Shaping a minibinder against a tail fiber assembly protein

A tryptophan, the bulkiest of side chains, sits in the helical part of our site, with tyrosines for company. The target is a tail fiber assembly protein from Enterobacteriaceae, possibly just one domain of it, and the binder is a 78-residue minibinder. Everything we say about binding comes from computed structures and outcomes, not from measurements.

Here is the target: MPGETGPVWENKPPLTHEEQVAIAEAQKITLIGQANDYMSDKQWPGKAAMGRLTDAAKEQYNLWLDYLDALEAVETSSAPDINWPESPEA

And here is the starting design: SKFSAHAHLYFPSKIGKRYSYIFLLRINGKALLVTLIFRKGKSEPEIIPIPVSKDISEKEIERAVEEFKKIAEKIINQ

That tryptophan is the target's W64. The site also includes a loop around K12 and a helical stretch running from E18 to D41, which the binder meets mainly with three strands. Each mutant is made from the best design so far and compared with it.

1. We begin with R26I and L33R, on the binder's second and third strands, and the mutant is a far poorer predicted binder. R26 had formed a salt bridge with target E19 and a hydrogen bond to the backbone of target P14, while L33 lay against target A22 and I23. Trading charge for grease and grease for charge plausibly spoils both patches, but the model cannot place this mutant reliably, and we cannot divide the blame.

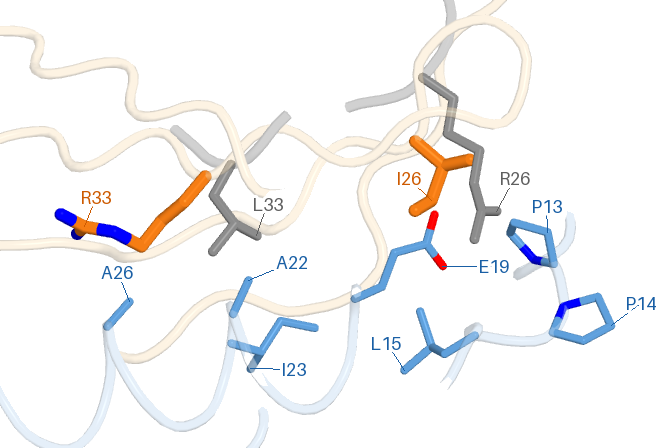
R26I and L33R laid onto the earlier design's pose near target P14, E19, A22 and I23, with old side chains gray, new ones orange and target residues blue. These views use one predicted model apiece and draw its polar contacts as dashes; the text goes by what most predictions agree on, which may be fewer bonds.

2. With R26K and the loop mutation K54R, predicted affinity decreases. Lysine keeps the salt bridge to target E19 but loses the hydrogen bond to P14, and the binder shifts. Position 54 gives up a faint touch on target E18. Arginine's longer, forked tip may matter at 26, though either mutation could be responsible.

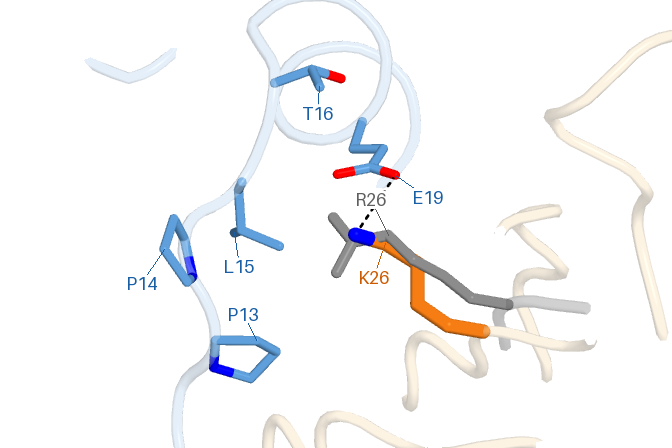
R26K beside target P13, P14, L15 and E19.

3. R18A, on the second strand, is predicted to be harmless. The salt bridge to target D37 disappears and the binder takes a different pose, so that charge pair seems dispensable here. With nothing gained, we keep the arginine.

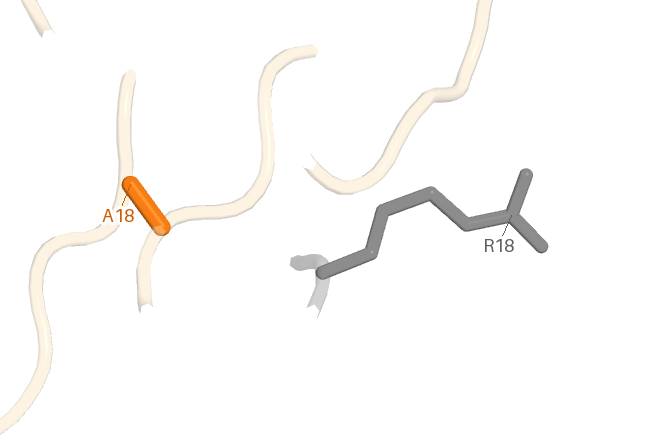
R18A, with the old binder laid onto the new pose and no target residue close enough to draw.

4. P12V, on the first strand, comes out ahead in the prediction. Proline's backbone had hydrogen-bonded to target Q34, whereas valine makes no lasting contact. The binder shifts: its H8 meets target K12, its L9 forms a backbone hydrogen bond to K12, and its Y10 settles against target L15. Some contacts go, including the salt bridge from binder K17 to target D41. Valine suits a strand better than proline does, which may let this one seat differently. We carry P12V forward.

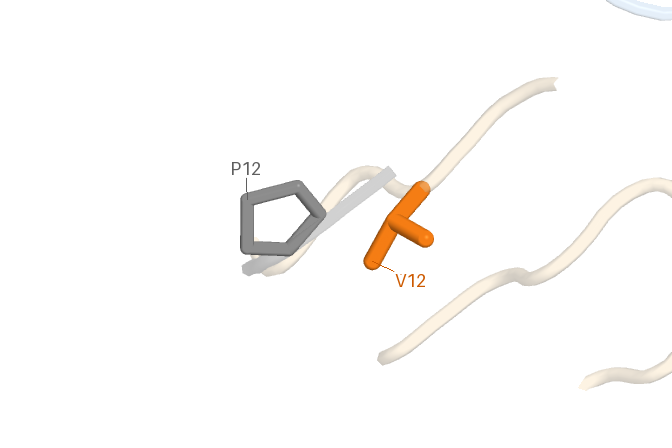
P12V, with the old binder laid onto the new pose and no target residue within drawing range.

5. The loop mutation G16Y underperforms in silico. Glycine's backbone had hydrogen-bonded to target E89; tyrosine leans on target Y38 instead. The aromatic contact apparently fails to repay the lost bond, perhaps because this turn needs glycine's flexibility.

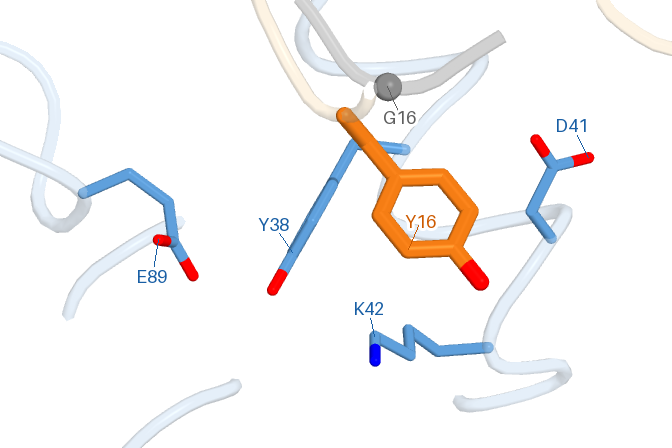
G16Y among target Y38, D41, K42 and E89.

6. H6Q, on the first strand, gives a better predicted binder. Neither side chain holds on to the target in this pose. Elsewhere, binder L24 regains contact with target E19, and binder R18 stops resting against target D37. These contacts do not really explain the gain, but H6Q joins P12V in the best design so far.

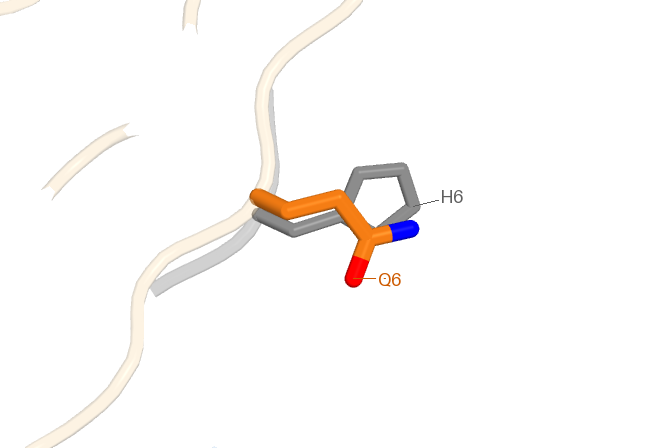
H6Q, with no target residue near enough to draw.

7. R26E is predicted to be harmful. The salt bridge to target E19 is gone, and the new glutamate only grazes target P13. Binder L9 also loses its backbone bond to target K12, and binder L33 its contact with target A26. An acid cannot pair with E19, and losing that anchor may loosen the neighboring strands.

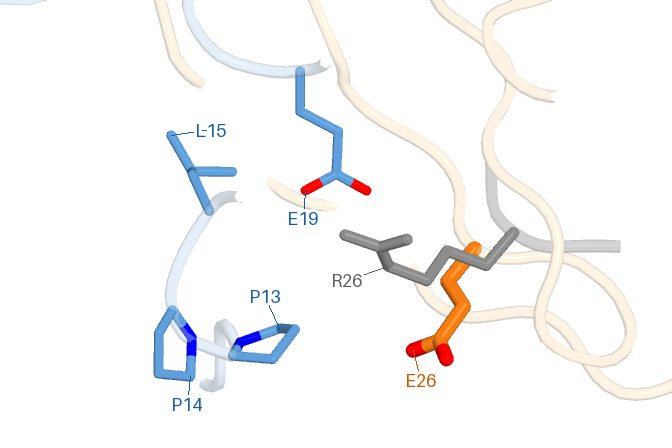
R26E near target P13, P14, L15 and E19.

8. I27V leaves predicted affinity about where it was. Neither residue at this second-strand position engages the target, so trimming one carbon plausibly goes unnoticed. Isoleucine stays.

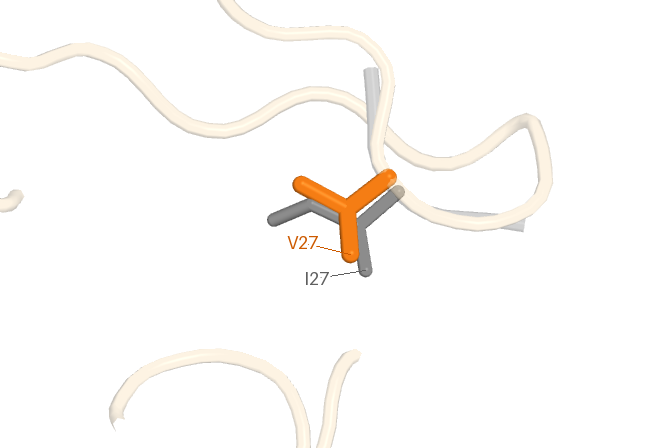
I27V, with no target residue close enough to appear.

9. The pair S13G and I22V falls far behind in the prediction. On the first strand, S13 had hydrogen-bonded to target Q34 through both backbone and side chain, and glycine scarcely reaches it. On the second, valine keeps isoleucine's contact with target A26 but loses Q27. The binder shifts, and its L9 and Y10 let go of target K12. Both mutations remove atoms from the interface, so either could be costly.

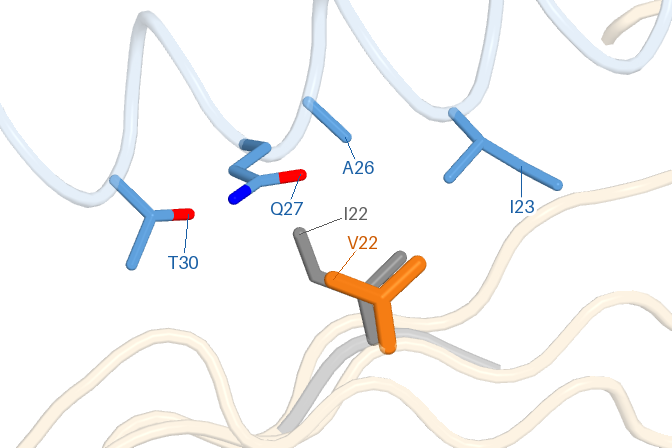
I22V facing target I23, A26, Q27 and T30.

10. Together, L24I and S43G outperform the best design so far in silico. On the second strand, leucine had rested against target E19, while isoleucine meets target I23, a more natural hydrophobic partner. Binder R18 gains contact with target D37, and binder S20 with target T30. Loop position 43 stays clear of the target throughout. The new packing is a tempting explanation, but glycine could help by relaxing its loop. Both mutations go forward.

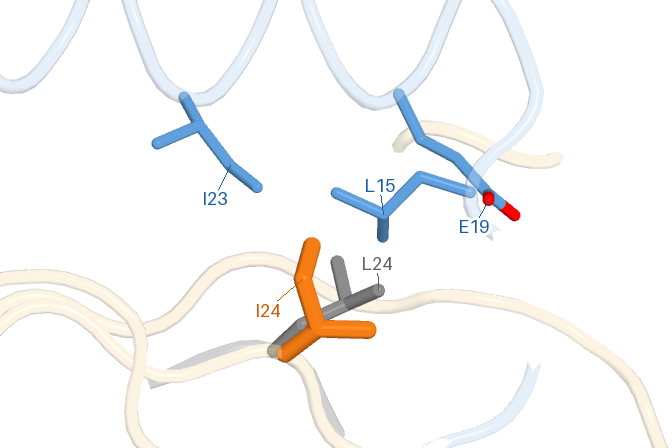
L24I beside target L15, E19 and I23.

11. With A5Y and S13L, both on the first strand, predicted affinity decreases sharply. Position 5 has no regular partner before or after. Leucine at 13 lies against target L31 and Q34 but forfeits serine's hydrogen bonds to Q34. Binder F11 loses target L31, and binder R18 loses target G33. A small polar residue probably fits best at 13, although neither mutant at this position changes it alone.

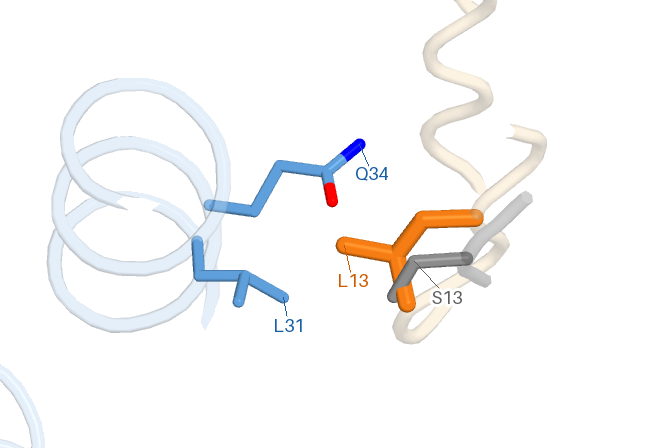
S13L next to target L31 and Q34.

12. L33M, on the third strand, makes a much poorer predicted binder. Leucine had covered target A22, I23 and A26; methionine reaches only A26. The pose shifts, and hydrogen bonds from binder L9, S13 and R18 to target K12, Q34 and G33, respectively, are lost. Both side chains are hydrophobic, so we infer that leucine's branched shape is what fits this patch of helix.

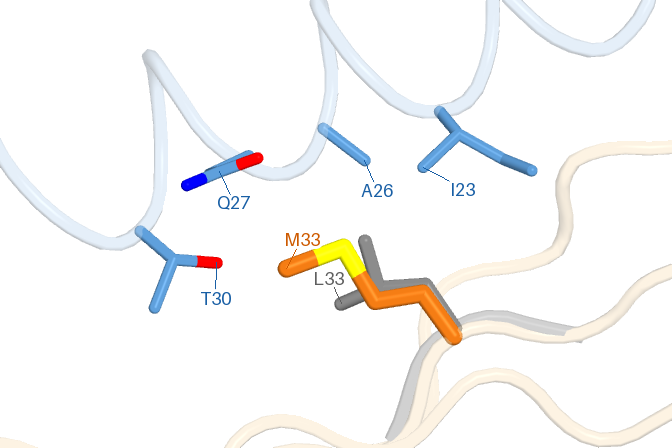
L33M near target I23, A26, Q27 and T30, with the old binder laid onto the new pose.

13. F11P with K17Y underperforms badly in silico. The ring of F11, on the first strand, had lain across target Q27 and L31, and proline holds neither. In the loop, tyrosine loses lysine's marginal touch on target D41. The binder slides, and its H8, L9 and Y10 all release target K12. Proline removes both a broad surface and a backbone hydrogen-bond donor, making it the likelier culprit, though it is not tested alone.

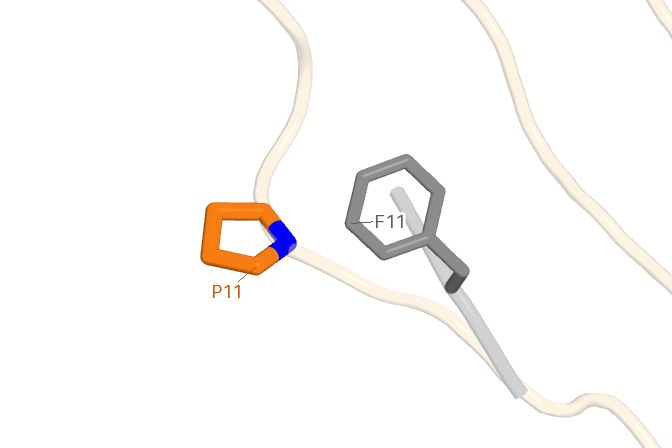
F11P, with the old binder laid onto the new pose and no target residue near enough to show.

14. Y10M and I15K, both on the first strand, are together predicted to be very harmful. Methionine keeps target K12 and I23 but loses L15. Lysine keeps target Q34 but abandons Y38 and our tryptophan, W64, which isoleucine had touched. Backbone bonds from binder L9 to target K12 and from binder G16 to target E89 also vanish. That aromatic corner likely prefers a compact hydrophobic partner, but the two effects cannot be separated.

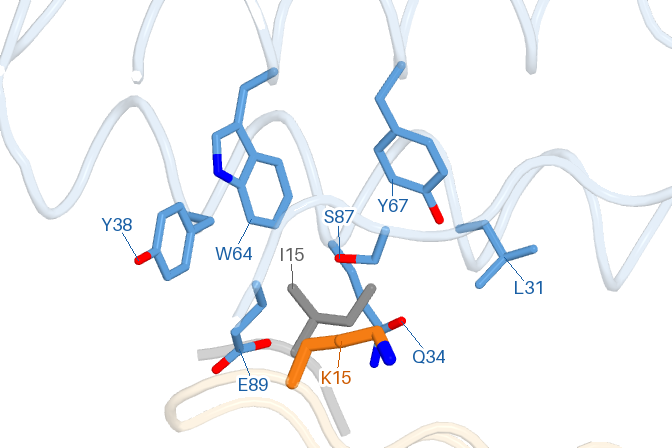
I15K among target Q34, Y38, W64, Y67 and E89.

15. V52I comes out level in the prediction. Either loop residue sits against target E18, E19 and A22, and binder I24 picks up a contact with E19. There seems to be room for the extra carbon but no reward for it, so we keep valine.

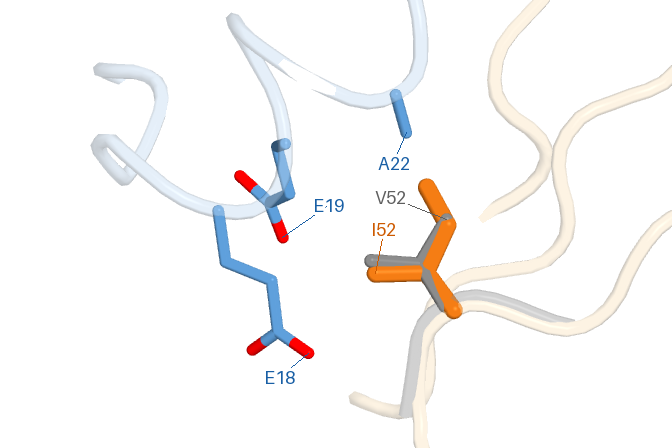
V52I against target E18, E19 and A22.

16. For K17L with I71F, predicted affinity decreases. K17 in the loop had only brushed target D41, and I71 in the helix had only brushed target P7; neither replacement finds a partner. Binder R18 loses target G33, and binder S20 loses target T30. The effect may be indirect, since such slight contacts at the mutated positions hardly explain it.

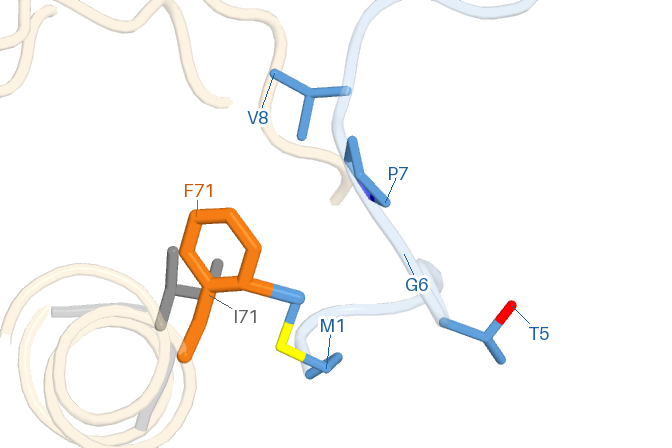
I71F near target T5, G6, P7 and V8.

17. R26S lands far behind in the prediction. Serine, short and uncharged, gives up the salt bridge to target E19 and finds nothing in its place. The binder shifts, losing the bond from its L9 to target K12 and the contact from its S20 to target T30. Since serine and glutamate each fail on their own, the missing arginine seems to matter more than any charge repulsion.

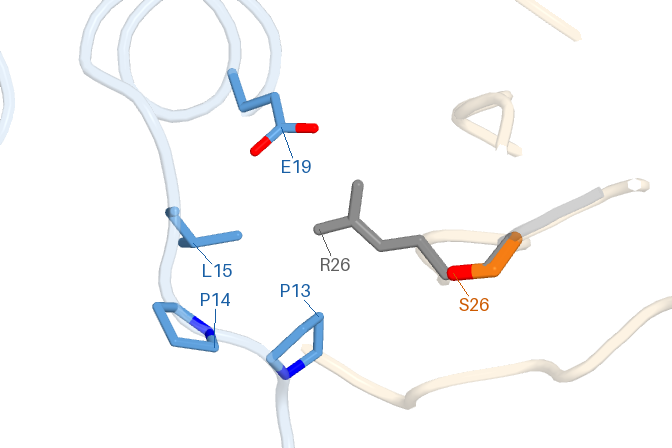
R26S near target P13, P14, L15 and E19.

The best design overall is mutant 10, which carries H6Q, P12V, L24I and S43G. It is a far better predicted binder than the starting design, and its interface is modelled with confidence.

Here is its sequence: SKFSAQAHLYFVSKIGKRYSYIFILRINGKALLVTLIFRKGKGEPEIIPIPVSKDISEKEIERAVEEFKKIAEKIINQ

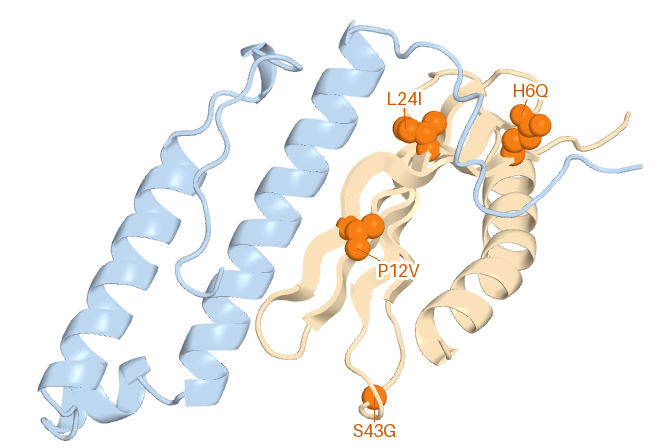
The final complex, with the target pale blue, the binder pale orange and the side chains that differ from the start as orange spheres.

So what does this target want? The predictions favor a first strand that lies along the target's loop, with a backbone hydrogen bond from binder L9 to target K12, a bond that many of the poorer mutants lose. Valine is preferred to proline at binder position 12, and glutamine to histidine at 6, although neither touches the target steadily.

Along the target helix, the clearest predicted preferences are for arginine at binder position 26, paired with target E19, and leucine at 33, covering target A22, I23 and A26. Glycine at 16 is favored over tyrosine and bonds to target E89. With less certainty, because these positions change only in pairs, the predictions favor aromatic rings at binder positions 10 and 11, serine at 13 for target Q34, and isoleucines at 15, 22 and 24, the first of them reaching target Y38 and W64.

Binder positions 18, 27 and 52 tolerate the substitutions tried. What the predictions advise against is removing the arginine at 26, swapping the leucine at 33 even for methionine, and, more tentatively, putting proline in the first strand, placing charge on the hydrophobic patches, or trading hydrogen bonds for bulk.